The target is an Hpt domain protein from Lysobacter, possibly one domain of a longer chain, and the binder is a 66-residue miniprotein. Nothing here is tested at the bench: all structures and all changes in binding are computed predictions.

Target sequence: MTIHFPELAKLLENDQNKLQRVVWEFYRSSIKDLRRLEQAAAANEWQSVQRLAQRIQIGCLQLGEHDAANAAAGLAHSSAEFFADAYRQSLPQIVQTLDRAEEFVARGIAERNLPPDSAGVDITRH

Starting design: MKIKDLIKLTEEEISKFSEREQGAVRFIQQGYENGLDPAFYVQVKRAVFDDNPSPPTEEDIEEEFN

Here is the predicted structure of the unmutated complex.
Amino acid sequence: MTIHFPELAKLLENDQNKLQRVVWEFYRSSIKDLRRLEQAAAANEWQSVQRLAQRIQIGCLQLGEHDAANAAAGLAHSSAEFFADAYRQSLPQIVQTLDRAEEFVARGIAERNLPPDSAGVDITRH
Amino acid sequence: MKIKDLIKLTEEEISKFSEREQGAVRFIQQGYENGLDPAFYVQVKRAVFDDNPSPPTEEDIEEEFN
Repeated sequence: MTIHFPELAKLLENDQNKLQRVVWEFYRSSIKDLRRLEQAAAANEWQSVQRLAQRIQIGCLQLGEHDAANAAAGLAHSSAEFFADAYRQSLPQIVQTLDRAEEFVARGIAERNLPPDSAGVDITRH
Repeated sequence: MKIKDLIKLTEEEISKFSEREQGAVRFIQQGYENGLDPAFYVQVKRAVFDDNPSPPTEEDIEEEFN
């Protein structure tokens, strides 16, 4: 019964193929950015952490995922001193949105039998 | 029309598009201005303006900015 990503769906005239492709690109990009954000934090590259968090924030806003966007904004303003706490508090909301995106795409792929891999990065194995 | 042209549109120019196209242009401009991965908003451009839902290749993305 849940209408997934309604503002984006409206933009795409409720075309499920187009919606799933756009949501797939959001998922791929955000997963990559989240992994890079974790690596940047481990390397004490806080400008990169802030930039990557802002990218995730804006992507979430564009999907209408406001809770995840707010969580990502919290990471964009974190610092070396407070990152661990901010990450622990913010990650669940971001992951929840990423899980919804992945589930939405996976269901659509099963219904249409479309190829899921488009980036060359295999996030489902390794 | 390519991303390099869409990101330069003024509000007055955007207002001349259909409501759906206006939403897409604003989506794309926001992504560009905030440094989002081009693959994401290029996919929206292709979906709305080119009727092409296929994932963009690196070459496709580069062409949008040339």

The binder meets a mostly helical surface with its third and fourth helices and nearby loops. On helix 3, R20 pairs with target E13, F27 lies against target L8, L11 and Q62, and Q30 hydrogen-bonds to Q62. In the following loop, L36 rests on target R55 and I58, and D37 pairs with target K32. Helix 4 sets F40 among target V22, E25, F26, Q62 and L63, and beyond it D51 pairs with target K18. Each variant is built on the best design so far and compared with it.

The first variant, L36Y, has a neutral predicted effect and is not kept. Tyrosine retains leucine's contacts with target R55 and I58 and extends to G59, while binder F27 loses its backbone hydrogen bond to target Q62. There appears to be room for a ring here.

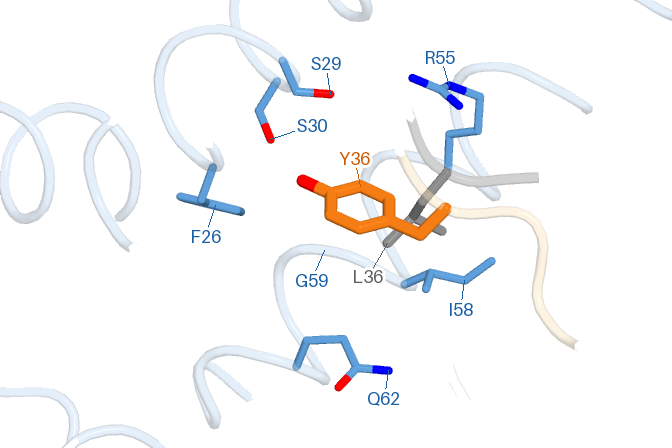
L36Y near target R55, I58 and G59, with the old side chain gray, the new one orange and target residues blue. Throughout, dashed lines are the polar contacts of just the one model drawn; a bond that most other predictions lack is treated as absent in the text.

R20I also leaves predicted binding about level and is set aside. Isoleucine still touches target E13 but gives up the salt bridge and a hydrogen bond to the target's L11 backbone. It also removes a positive charge near target K18, which may offset those losses.

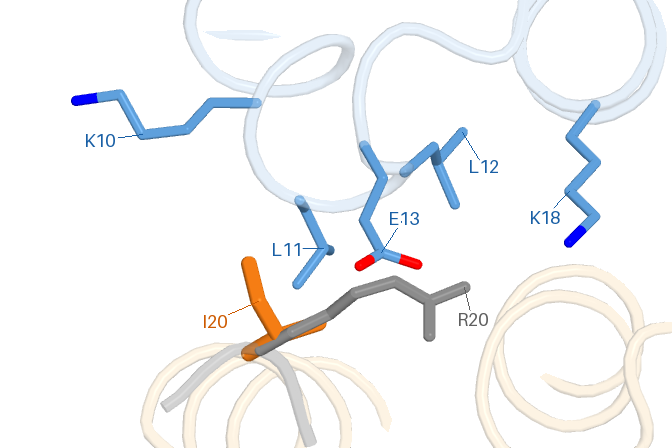
R20I beside target L11, E13 and K18.

For Q30R/L36S, the predicted effect is negative, and the model cannot place the binder reliably. Q30 had touched target I58 and bonded to Q62, while L36 had covered R55 and I58. Serine probably covers too little, and arginine may be unwelcome near target R55, but the two swaps cannot be separated.

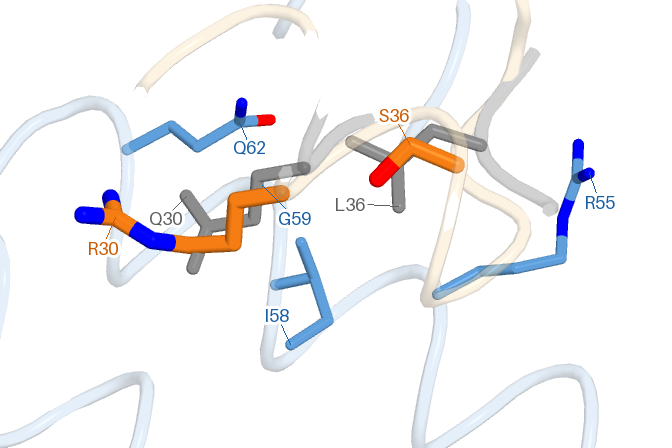
Q30R/L36S near target R55, I58 and Q62.

G23S/F40Y has a positive predicted effect and becomes the best design so far. Serine, like the glycine before it, only grazes target L11. Tyrosine keeps the ring against target V22, E25 and F26, with less contact to Q62 and L63. Its hydroxyl may suit the polar surroundings, or serine may steady helix 3, but the contacts show no clear cause.

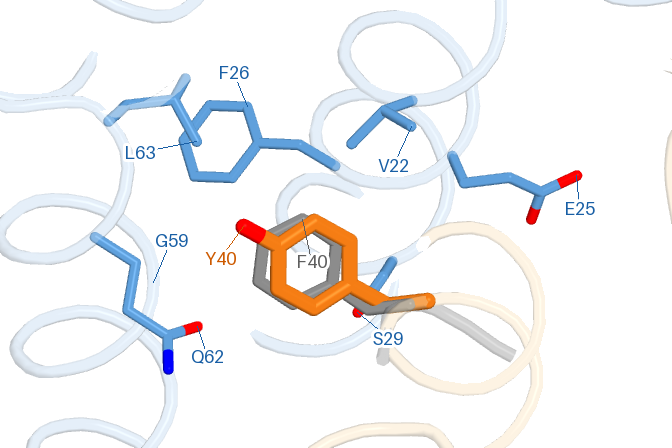
F40Y among target V22, E25, F26, Q62 and L63.

With R20S/Q30L/G31S/Q43R, the predicted effect is strongly negative, and no dependable binding arrangement emerges. The swaps remove the side chains that bond to target E13 and Q62, and add bulk close to Q62. They also put arginine where Q43 lay against target R21 and V22, so charge repulsion may contribute.

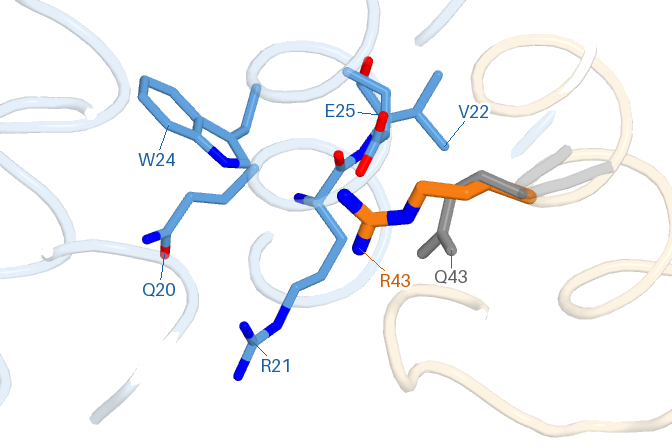
Q43R, overlaid on the earlier design's pose, near target R21, V22 and E25.

R20K/F27N/N34V/V44D is strongly negative in the prediction too, leaving the binder's position uncertain. Binder F27 had covered target L8 and L11, and V44 had met target V22. Polar or charged replacements facing such greasy side chains are plausible culprits, though the swaps beside target E13 and I58 may also matter.

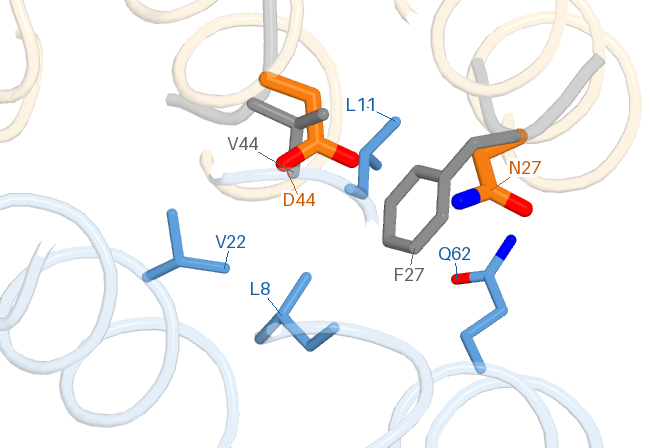
F27N and V44D, overlaid on the earlier design's pose, near target L8, L11, V22 and Q62.

G35E/L36E/V44I/P53S brings a large negative predicted effect, again without a trustworthy pose. Binder G35 had offered a backbone hydrogen bond to target R55, with L36 alongside. Two glutamates might seem to suit that arginine, but they could distort a glycine-dependent turn and put charge against target I58. The share of the other two swaps is unknown.

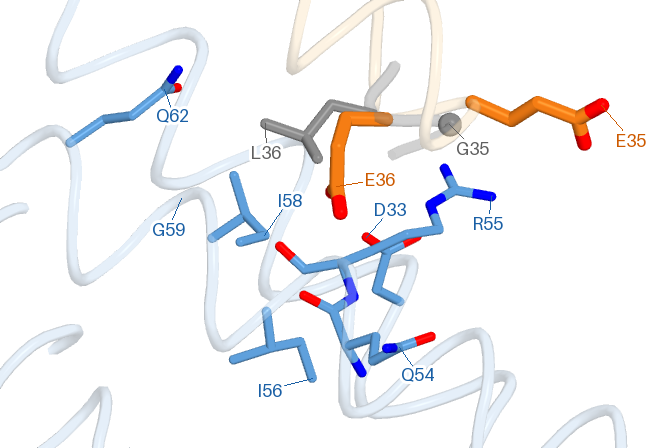
G35E and L36E, overlaid on the earlier design's pose, near target Q54, R55 and I58.

The predicted effect of R20H/Q30N/L36S/P55Y is strongly negative, and the complex is too uncertain to read new contacts. Histidine is a poor charge partner for target E13, asparagine may fall short of Q62, and serine offers I58 little cover. The proline that touched target R21 is gone too, so no single swap can be blamed.

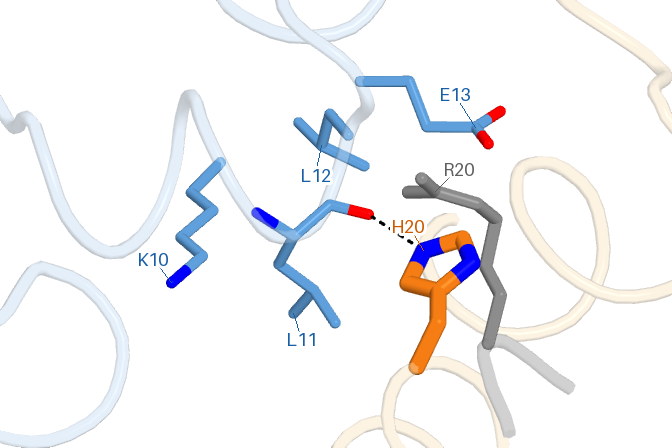
R20H beside target L11, L12 and E13.

R20K alone makes no appreciable predicted difference and is not adopted. Lysine preserves the salt bridge to target E13 and drops the hydrogen bond to the L11 backbone. Together with R20I, this suggests that arginine is dispensable here.

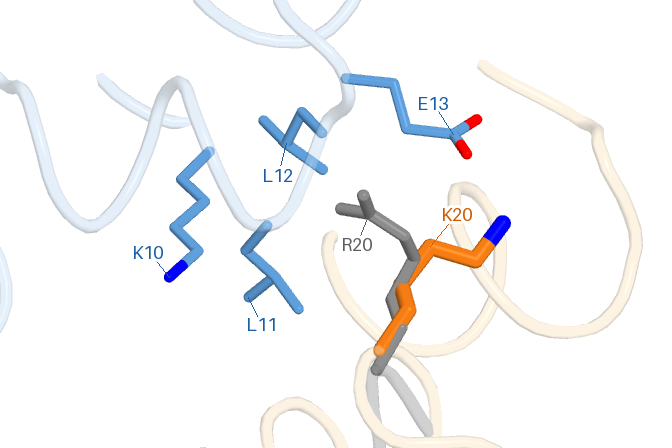
R20K beside target L11 and E13.

For P53L the predicted effect is positive, and the swap is carried forward. Proline had only brushed target N17, K18 and R21. Leucine settles against N17 and K18, and its backbone hydrogen-bonds to R21. The longer side chain and freer backbone probably help this loop meet the target, where even lysine offers a nonpolar stem to lean on.

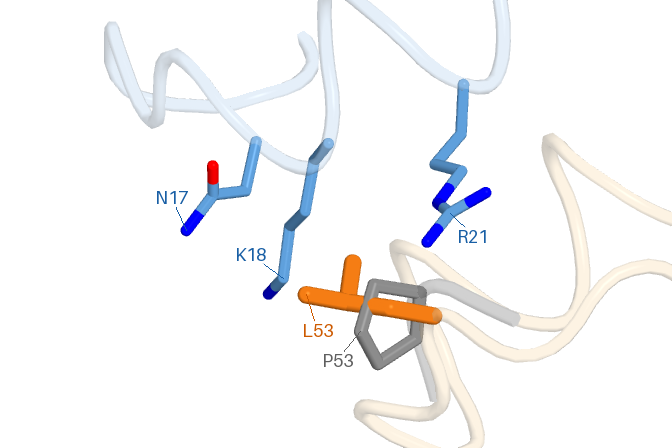
P53L against target N17, K18 and R21.

G31A has a strongly positive predicted effect and joins the best design so far. Both residues make only glancing contact with target Q62, so the contacts do not explain the gain. Alanine favors helices much more than glycine does, and may firm up the stretch that presents binder F27 and Q30.

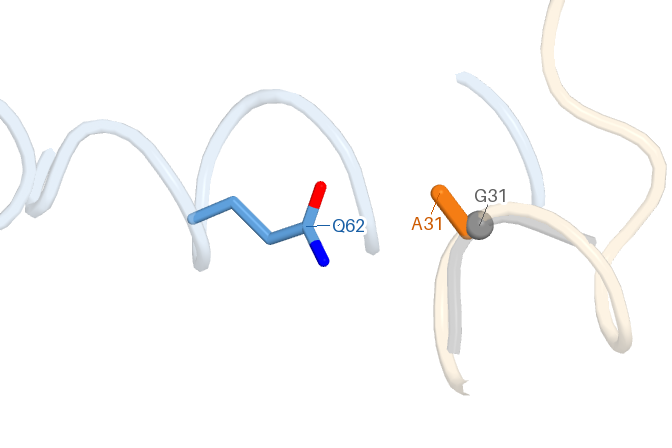
G31A next to target Q62.

S23Y/L36V/Y40K/Q43E comes out strongly negative in the prediction, with no settled pose. By now binder Y40 both rests on target V22, E25 and F26 and hydrogen-bonds to Q62, a combination lysine is unlikely to match. Glutamate at 43 could repel target E25, tyrosine at 23 could crowd L11, and valine at 36 has less reach toward I58.

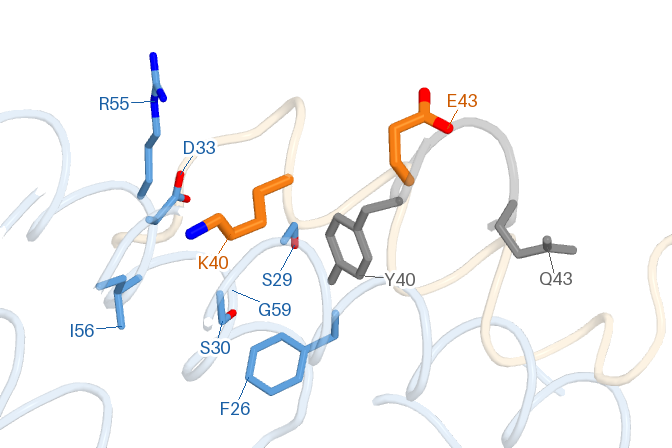
Y40K and Q43E, overlaid on the earlier design's pose, with target F26, S29, R55 and G59.

For A31K/L36A/D37E/L53V, the predicted effect is again strongly negative and the placement unreliable. Two leucines shrink, one from target R55 and I58 and one from N17 and K18, while a long lysine arrives close to Q62. Glutamate keeps the charge of binder D37, which had paired with target R28 and K32, but alters its reach. Any of these could contribute.

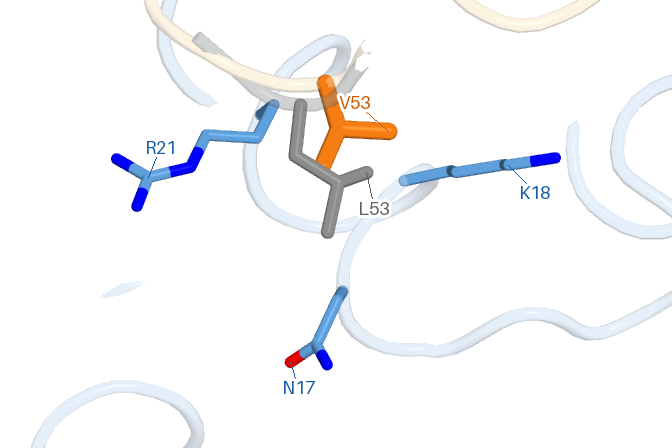
L53V, overlaid on the earlier design's pose, near target N17, K18 and R21.

R20S/D37N has a large negative predicted effect. Serine still bonds to the target's L11 backbone but loses the E13 salt bridge. Asparagine trades salt bridges with target R28 and K32 for a hydrogen bond to S29. Elsewhere, binder S23 moves against target L11 and Y40 loses its bond to Q62. Since position 20 tolerated uncharged isoleucine, the lost charge at 37 is the likelier cause, though it is not tested alone.

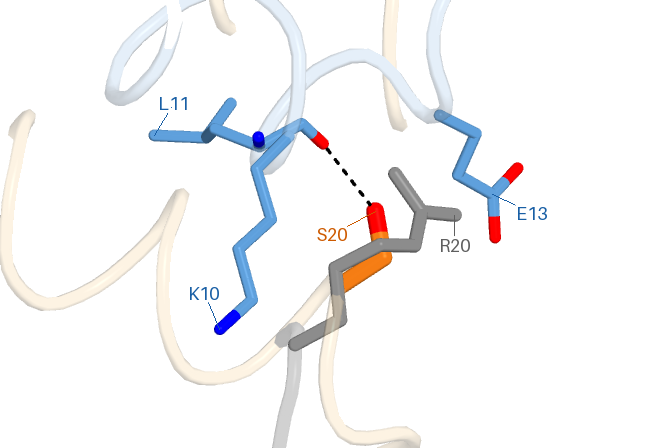
R20S beside target K10, L11 and E13.

The predicted effect of R20K/L36F/Q43M/T57D is positive, and all four swaps are kept. Lysine holds the salt bridge to target E13, phenylalanine adds G59 to the R55 and I58 contacts, and methionine takes over glutamine's place on R21, V22 and E25. Position 57 has no stable target contact before or after. Binder N34 exchanges a hydrogen bond to target Q54 for a backbone bond to R55, and D37 leaves target S29. Better nonpolar coverage may explain the gain, but tyrosine's similar reach at 36 was neutral, and no swap can claim the credit.

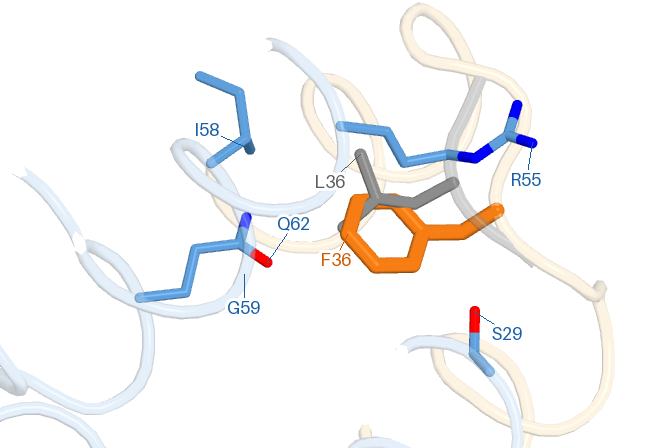
L36F against target R55, I58 and G59.

Q30F has a strongly negative predicted effect and is discarded. Glutamine had leaned on target I58 and hydrogen-bonded to Q62, whereas phenylalanine loses both interactions and just skims Q62. The site seems to need glutamine's particular reach and polar tip, consistent with the losses in every other variant that replaces it.

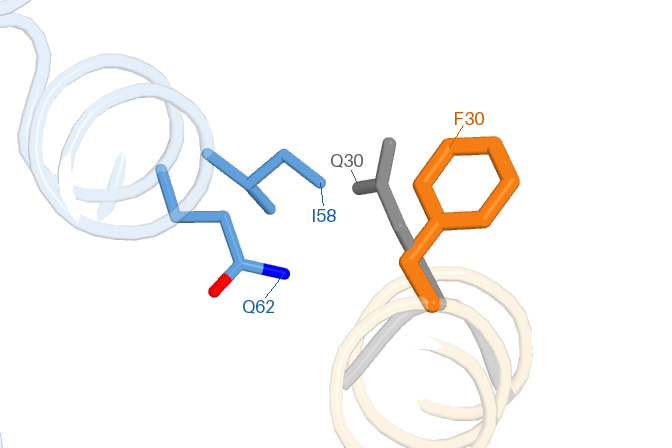
Q30F near target I58 and Q62.

The best design overall carries R20K/G23S/G31A/L36F/F40Y/Q43M/P53L/T57D. Its modelled interface is confident, and its predicted binding is much better than that of the starting design.

Final design: MKIKDLIKLTEEEISKFSEKEQSAVRFIQQAYENGFDPAYYVMVKRAVFDDNLSPPDEEDIEEEFN

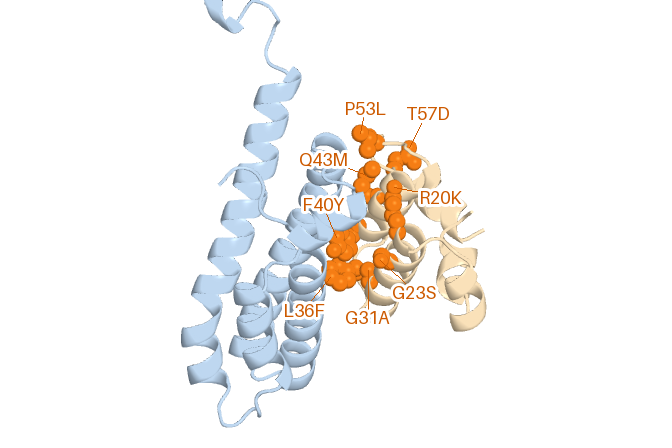
The final complex, with the target pale blue, the binder pale orange and side chains that differ from the start shown as orange spheres.

Against this target, the predictions favor broad nonpolar contact bordered by well-placed polar groups. The binder's rings carry much of it: F27 on target L8 and L11, Y40 on V22, E25 and F26, and F36 on R55, I58 and G59, where leucine or tyrosine also fits. Binder M43 and V44 cover target V22, and L53 extends the interface to N17, K18 and R21.

The predictions also favor glutamine at 30 to bond with target Q62, a small helix-forming alanine at 31, and aspartate at 37 facing K32. Binder G35 and D51 keep their bonds to target R55 and K18, while position 20 accepts arginine, lysine or isoleucine. Avoid phenylalanine at 30 and, on the weaker evidence of combined swaps, removing the charge at 37, shrinking 36 or 53, or putting polar or charged side chains in place of the nonpolar contacts at 27, 36, 40 and 44.